The target was a type II toxin-antitoxin system RelE/ParE family toxin from Rhodospirillales.

Target sequence: MAAVVIRPRAESDLRSIWRFIAADNPVAATAVYQTLRRRIDSLGDIPRLGPRRDDVKPGYRCLVEGAYLILYRLAPDGEGPVEVVEIVRVIDGRRHLSRLV

Starting antibody Fv, with VH and VL each numbered sequentially: VH: QVQLVQSGAEVKKPGSSVKVSCKASGGTFGDDNVGWVRQAPGQGLEWVGSVNPLFLTTNYARKFQGRVTITADKSSNIAYMELTSLRFEDTAVYYCARTLYHESSDFFSDGQYYMDVWGQGTTVTVSS VL: QSALTQPPSASGSPGQSVTISCTGTYNDPGYGNYFSWYQQHAGKVPKLMIFENSKRHSGVPDRFSGSKSGNTASLTVSGLQAEDEADYYCSSNLSVYEPGVFGGGTKLTVL

Modelled complex:
Amino acid sequence: MAAVVIRPRAESDLRSIWRFIAADNPVAATAVYQTLRRRIDSLGDIPRLGPRRDDVKPGYRCLVEGAYLILYRLAPDGEGPVEVVEIVRVIDGRRHLSRLV
Amino acid sequence: QVQLVQSGAEVKKPGSSVKVSCKASGGTFGDDNVGWVRQAPGQGLEWVGSVNPLFLTTNYARKFQGRVTITADKSSNIAYMELTSLRFEDTAVYYCARTLYHESSDFFSDGQYYMDVWGQGTTVTVSS
Amino acid sequence: QSALTQPPSASGSPGQSVTISCTGTYNDPGYGNYFSWYQQHAGKVPKLMIFENSKRHSGVPDRFSGSKSGNTASLTVSGLQAEDEADYYCSSNLSVYEPGVFGGGTKLTVL
Repeated sequence: MAAVVIRPRAESDLRSIWRFIAADNPVAATAVYQTLRRRIDSLGDIPRLGPRRDDVKPGYRCLVEGAYLILYRLAPDGEGPVEVVEIVRVIDGRRHLSRLV
Repeated sequence: QVQLVQSGAEVKKPGSSVKVSCKASGGTFGDDNVGWVRQAPGQGLEWVGSVNPLFLTTNYARKFQGRVTITADKSSNIAYMELTSLRFEDTAVYYCARTLYHESSDFFSDGQYYMDVWGQGTTVTVSS
Repeated sequence: QSALTQPPSASGSPGQSVTISCTGTYNDPGYGNYFSWYQQHAGKVPKLMIFENSKRHSGVPDRFSGSKSGNTASLTVSGLQAEDEADYYCSSNLSVYEPGVFGGGTKLTVL
């Protein structure tokens, strides 16, 4: 089972998502946060669940959860056992993906 | 202006535990991280860990993993650091600090945590 | 042992400039991009001076400046004054495991 580590920037992304929703609905904001956390945590069991997105940035993988994209990478990134899943960003998939491409 | 006020000095025996509090006054923690840094006598600064008071998520330096627990109570604006199985080398001043994140303009690069407001420090002495 | 290496001491006379270096070891371009600097007078709490390599925190005199080249950050104190005598610590995010690492510190003496 790989260790899941959330980068400071991805932690900030999660905080911003929560704040945006919570302005109108704190219960919904918490539910979205918890769903994203569960999805992120599941990568410890299945690190390669998200397909590779080397077109976005070499070595990155992307996992969809609702309207959000979880960008992450693996260490080591080979075919062997994964020790670490590093969560790099959590973004709105519709807007941010078009800007990256 | 927010200020961080810590609990008073502690004298502890080896093998015991200590819990230091850090209260925000003149404001709240909001959703900024609360970090903990210690300084042994005559030594440098050493990062211990942090907590986000909104999500209660934690991050601990590997050296302290398994011995430290950092918590927060958002309703009271108090963060806590508990260190167990105390040793003589745990004798230090323990600081809490408001930890801010400044994001990089580069989409894929991490930004930087920095500590802008510091508590007065809590001296923990471990002696028999 | 810190992954950030600073000289243990530095010195200068009033009016001179002193530069304190901070060198990190890292292989991942997502880390080690940003350094901060803290000042600590004897018996006092640390004070943030510089963040994001070169940005001065509010209230920090402009004679304090920071820069970065490769994996080495530098703090320069120009127009050295007696009150600048203190310990100085750099800090950076060097790995996924430790988002906040402090250097060993530099004692700056004003002669």

All structures and binding outcomes here were computed, and none was tested by experiment.

## Step 1: Three loop positions

VH F107R, VH D110E and VL D28S together were neutral for predicted binding. VH Arg107 kept its backbone hydrogen bond to target Arg89 and still touched Leu100, but no longer lay against Arg89 or Ile91. VH Glu110 added contact with target Arg9, while VL Ser28 gave up a salt bridge to Arg73. The starting design remained the reference.

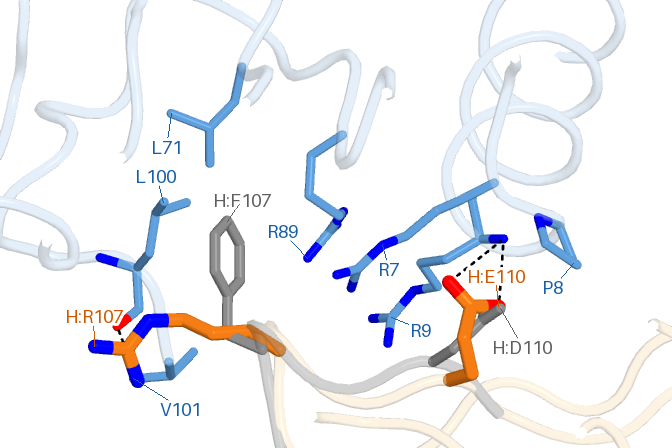
VH F107R and D110E near target Arg7, Arg9, Arg89 and Leu100, with old side chains gray, new ones orange and target residues blue. Only one of the repeated predictions is pictured each time, with dashes for its possible hydrogen bonds; the description keeps to bonds found in a majority of the models.

## Step 2: VH Asp31

When VH D31Y was tried, modelled binding held steady. The CDR-H1 aspartate had touched target Arg15 and paired with Arg19; tyrosine rested against Trp18 and Arg19 instead. Aromatic contact apparently made up for the salt bridge, and the mutation was not kept.

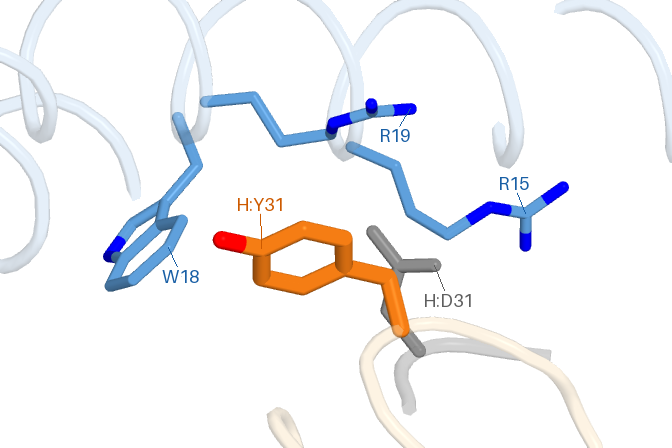
VH D31Y beside target Arg15, Trp18 and Arg19.

## Step 3: VL Pro29

The next change, VL P29D, improved predicted binding. This CDR-L1 proline had made no lasting contact, whereas aspartate engaged target Arg73 through both a salt bridge and a backbone hydrogen bond. The added charge pairing probably outweighed VH Phe55 losing touch with target Arg15. This design became the reference.

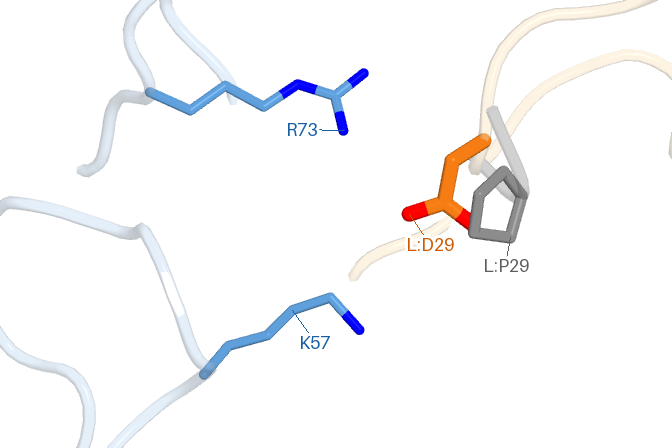
VL P29D with target Lys57 and Arg73.

## Step 4: VH Leu54 and Phe107

The binder was changed by VH L54W and VH F107W, and computed binding was impaired. Both tryptophans kept their predecessors' partners: target Trp18 for position 54, and Leu71, Arg89, Ile91 and Leu100 for position 107. Their bulk may have fitted poorly, but the contacts did not explain the decline. The pair was discarded.

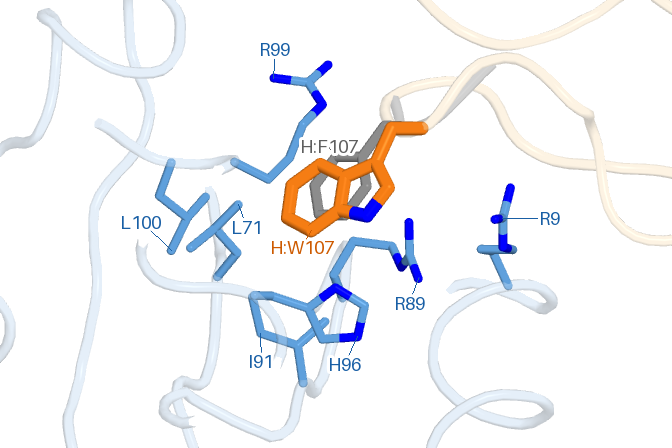
VH F107W among target Leu71, Arg89, Ile91 and Leu100.

## Step 5: VH Asp31, VH Glu103 and VL Val96

With VH D31N, VH E103N and VL V96E, predicted binding suffered. VH Asn31 replaced the salt bridge to target Arg19 with a hydrogen bond. VH Asn103 bonded to target Arg9 and Ser12 and removed a like-charge approach to Asp13, while VL Glu96 set a charge against nonpolar target Val5. Hydrogen bonds from VL Asp29 to target Arg73 and VL Tyr31 to Glu86 also vanished. No single mutation could be blamed, and none was kept.

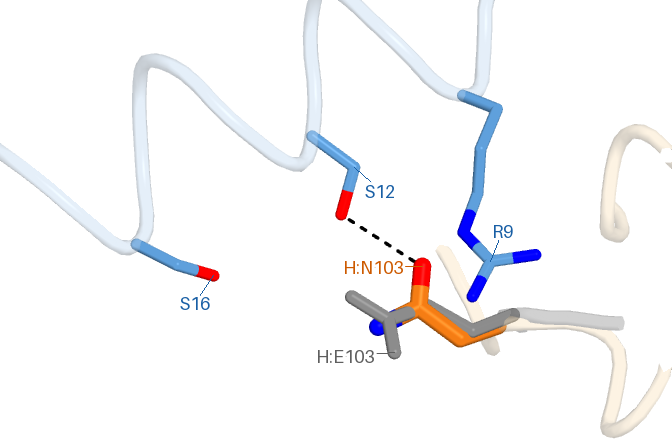
VH E103N near target Arg9, Ser12 and Ser16.

## Step 6: VH Asp32

Modelled binding after VH D32F was about the same. A salt bridge to target Arg19 was lost, and the ring only grazed Arg15. New hydrogen bonds from VH Gly30, Asp31 and Asn52, to target Arg15, Arg19 and Glu11 respectively, may have compensated. The reference stood.

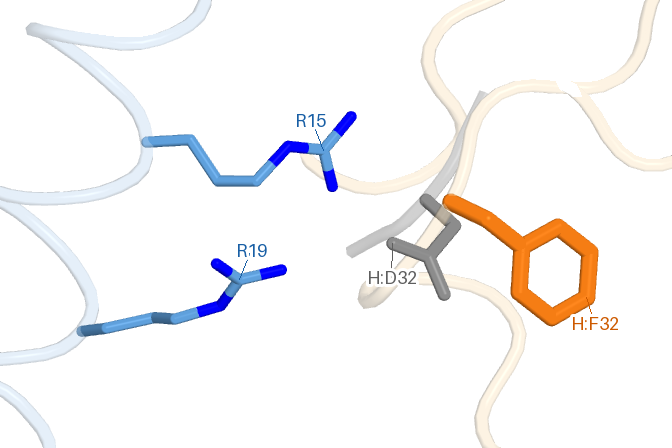
VH D32F beside target Arg15 and Arg19.

## Step 7: VH Phe55

VH F55D amounted to a neutral mutation for predicted binding. The CDR-H2 ring had leaned on target Trp18 and Tyr33. Aspartate left Trp18, hydrogen-bonded to Tyr33 and paired with Arg15, but also approached negatively charged Glu11. Gains and costs seemed to cancel, and phenylalanine stayed.

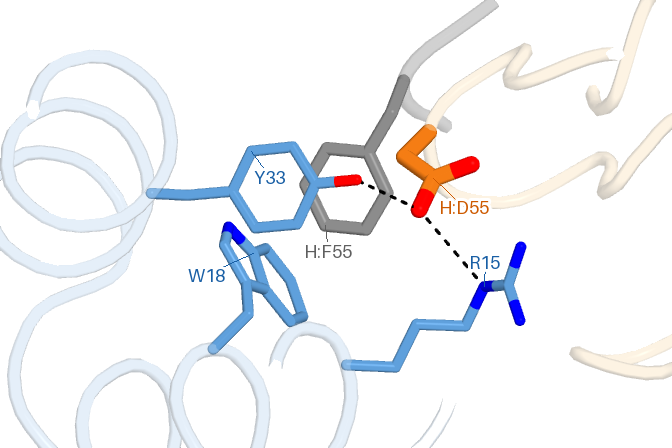
VH F55D with target Arg15, Trp18 and Tyr33.

## Step 8: VH Phe107

On trying VH F107Y, modelled binding dropped. Tyrosine gained a hydrogen bond to target His96 but lost contact with Leu71, and elsewhere VH Glu103 stopped leaning on target Arg9. Together with step 4, this suggested that the site accommodated enlarged rings poorly, although flexible arginine had been tolerated in combination. Phenylalanine was retained.

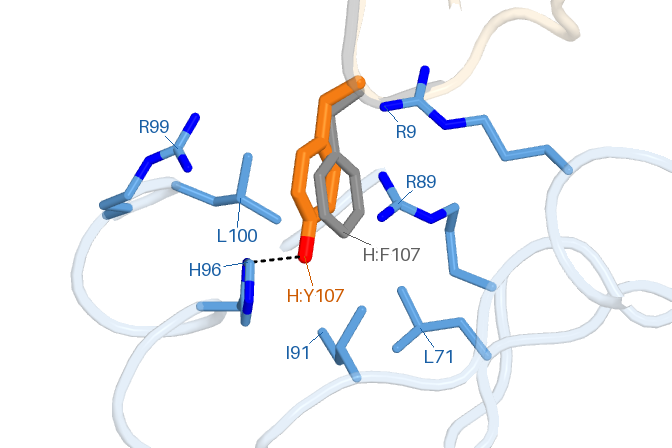
VH F107Y among target Leu71, Arg89, Ile91, His96 and Leu100.

## Step 9: VL Tyr31

The mutation VL Y31K brought no real change in predicted binding. Tyrosine had hydrogen-bonded to target Arg7 and Glu86. Lysine formed a salt bridge with Glu86 but put its positive charge near Arg7, plausibly offsetting the benefit. Neighboring contacts were both gained and lost, and the mutation was set aside.

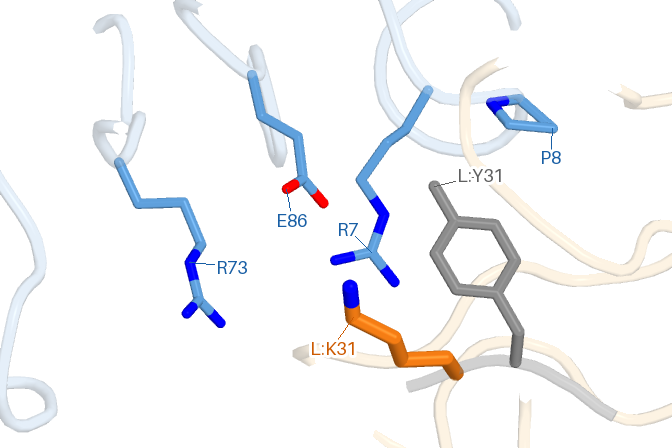
VL Y31K near target Arg7, Arg73 and Glu86.

## Step 10: VH Tyr113

Introducing VH Y113F had no net effect on computed binding. The CDR-H3 ring still sat against target Pro8, but without its hydroxyl it could not bond to Glu11. That bond therefore appeared dispensable, and the reference was unchanged.

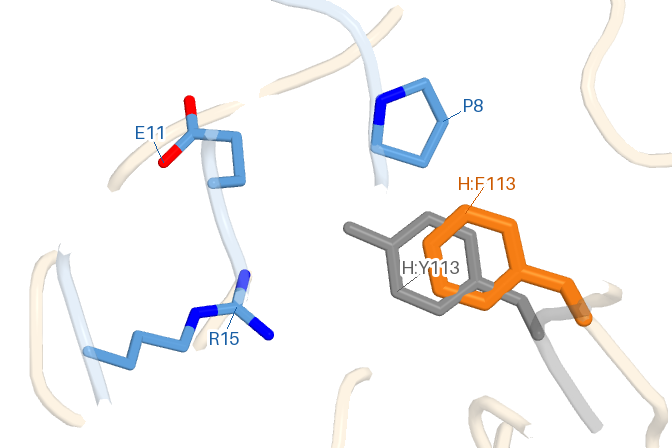
VH Y113F with target Pro8, Glu11 and Arg15.

## Step 11: VH Tyr101 and VL Asn53

With VH Y101F and VL N53D, predicted binding improved. VH Phe101 stayed against target Pro8, Arg9 and Ser12 but lost tyrosine's hydrogen bond to the Arg9 backbone, while VH Asp110 gained a salt bridge to target Arg7. VL position 53 made no steady contact before or after, though its new negative charge may have suited the arginine-rich surface from a distance. Credit could not be divided, and both mutations entered the reference.

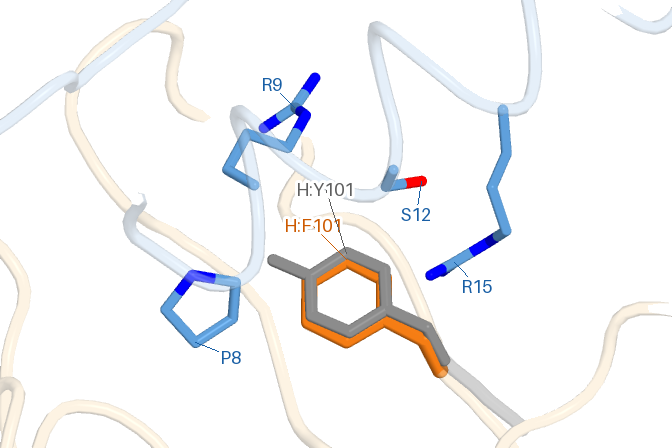
VH Y101F against target Pro8, Arg9 and Ser12.

## Step 12: VH Phe108, VH Ser109 and VL Val96

Binding after VH F108W, VH S109G and VL V96I was predicted to be stronger. VH Trp108 offered a broader ring to the same target residues, Val56, Lys57, Tyr60 and Leu71. VH Gly109 preserved the bond to target Arg9, which used only its backbone, and VL Ile96 reached target Arg7 as well as Val5. VL Tyr31 gained contacts with target Tyr60 and Arg73, while VH Tyr113 lost its bond to Glu11. Fuller packing was a plausible cause, though no mutation was tested alone. All three joined the reference.

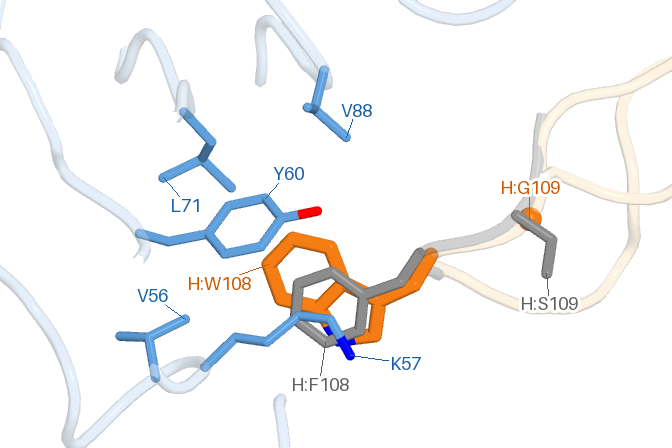
VH F108W and S109G near target Val56, Lys57, Tyr60 and Leu71.

## Step 13: VH Asn33 and Thr99

VH N33D with VH T99Y proved neutral for modelled binding. Asparagine had only brushed target Arg15, and aspartate formed a salt bridge with it; position 99 made no lasting contact either way. VL Tyr31 lost its contacts with target Tyr60 and Arg73, perhaps cancelling the gain. Neither mutation was kept.

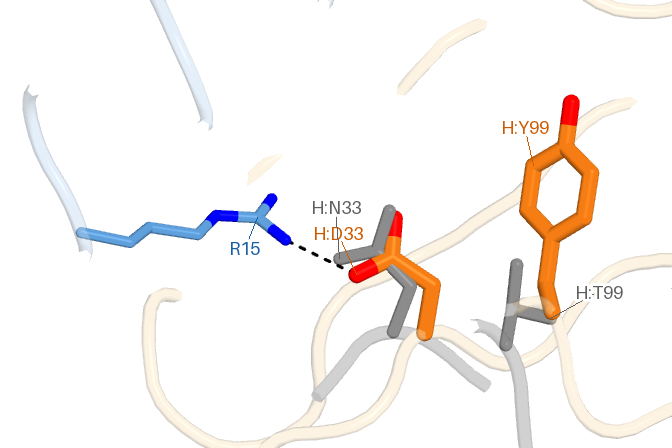
VH N33D and T99Y with target Arg15.

## Step 14: VH Phe101, Ser104 and Asp110

When VH F101Q, VH S104Y and VH D110W were tried, predicted binding fell sharply. VH Gln101 found hydrogen bonds to target Arg15 and the Pro8 backbone but left Arg9. VH Tyr104 kept its backbone bond to Arg9. VH Trp110 forfeited the salt bridge to target Arg7, and VH Glu103 lost its own to Arg9. Disruption around these arginines probably drove the decline, though the mutations were not separated. The set was rejected.

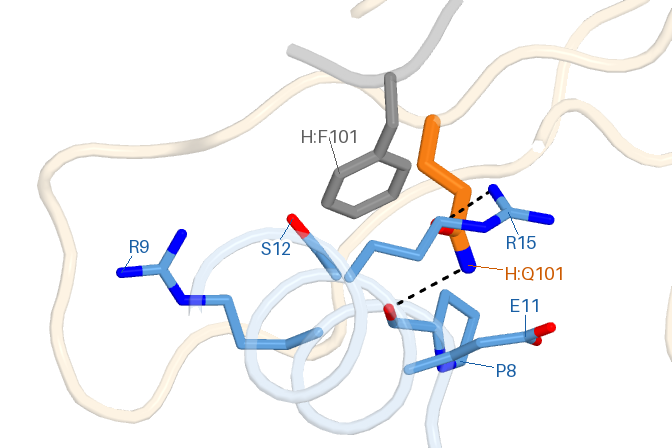
VH F101Q among target Pro8, Arg9, Glu11, Ser12 and Arg15.

## Step 15: VH Asn33 and VL Gly100

Pairing VH N33D with VL G100I left computed binding essentially unchanged. VH Asp33 again paired with target Arg15, and VL Ile100, like the glycine, made no steady contact. VL Tyr31 again lost target Tyr60 and Arg73, and VH Asp110 lost its salt bridge to Arg7. The new ion pair seemed to come at a price elsewhere, and the reference stood.

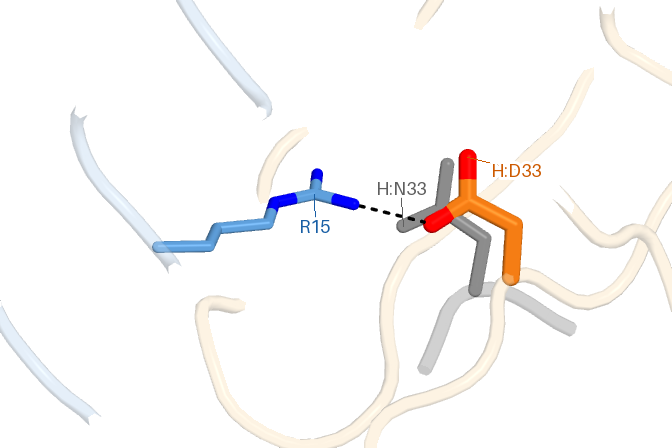
VH N33D beside target Arg15.

## The final design

The best design was that of step 12, carrying VH Y101F, F108W and S109G with VL P29D, N53D and V96I. Its modelled interface was confident, and its predicted binding far exceeded that of the start.

Final sequence: VH: QVQLVQSGAEVKKPGSSVKVSCKASGGTFGDDNVGWVRQAPGQGLEWVGSVNPLFLTTNYARKFQGRVTITADKSSNIAYMELTSLRFEDTAVYYCARTLFHESSDFWGDGQYYMDVWGQGTTVTVSS VL: QSALTQPPSASGSPGQSVTISCTGTYNDDGYGNYFSWYQQHAGKVPKLMIFEDSKRHSGVPDRFSGSKSGNTASLTVSGLQAEDEADYYCSSNLSIYEPGVFGGGTKLTVL

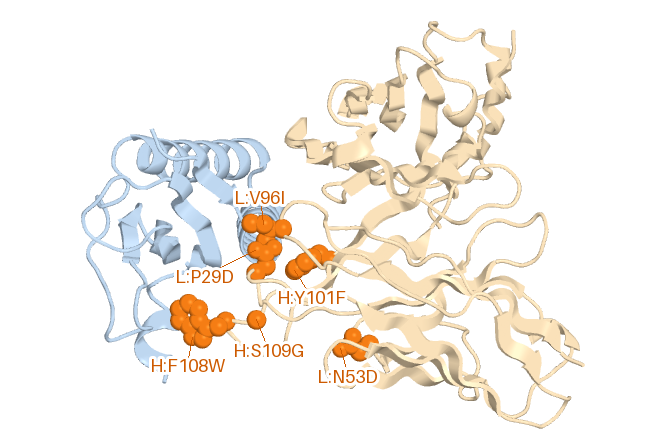
The whole final complex, with the target pale blue, the binder pale orange and side chains that differ from the start as orange spheres.

## What the predictions favored

The predictions favored a CDR-H3 wrapped around target Arg7, Pro8 and Arg9, with acidic residues at VH 103 and 110, an aromatic ring at VH 101, and backbone bonds from VH 104, 106 and 109. Phenylalanine at VH 107 suited target Leu71, Ile91 and Leu100, while the patch around Val56 and Tyr60 accepted tryptophan at VH 108.

In VL, the models favored aspartate at 29, which paired first with target Arg73 and in the final model with Arg7. The best design also had tyrosine at VL 31 and a nonpolar side chain at VL 96. VH 31, 32 and 55, facing target Arg15, Trp18 and Arg19, each tolerated either acidic or aromatic residues.

The predictions argued against enlarging the VH 107 ring and, less specifically, against combinations that disturbed the contacts around target Arg7 and Arg9. A new salt bridge brought no predicted gain when it came with a nearby like charge or cost contacts elsewhere.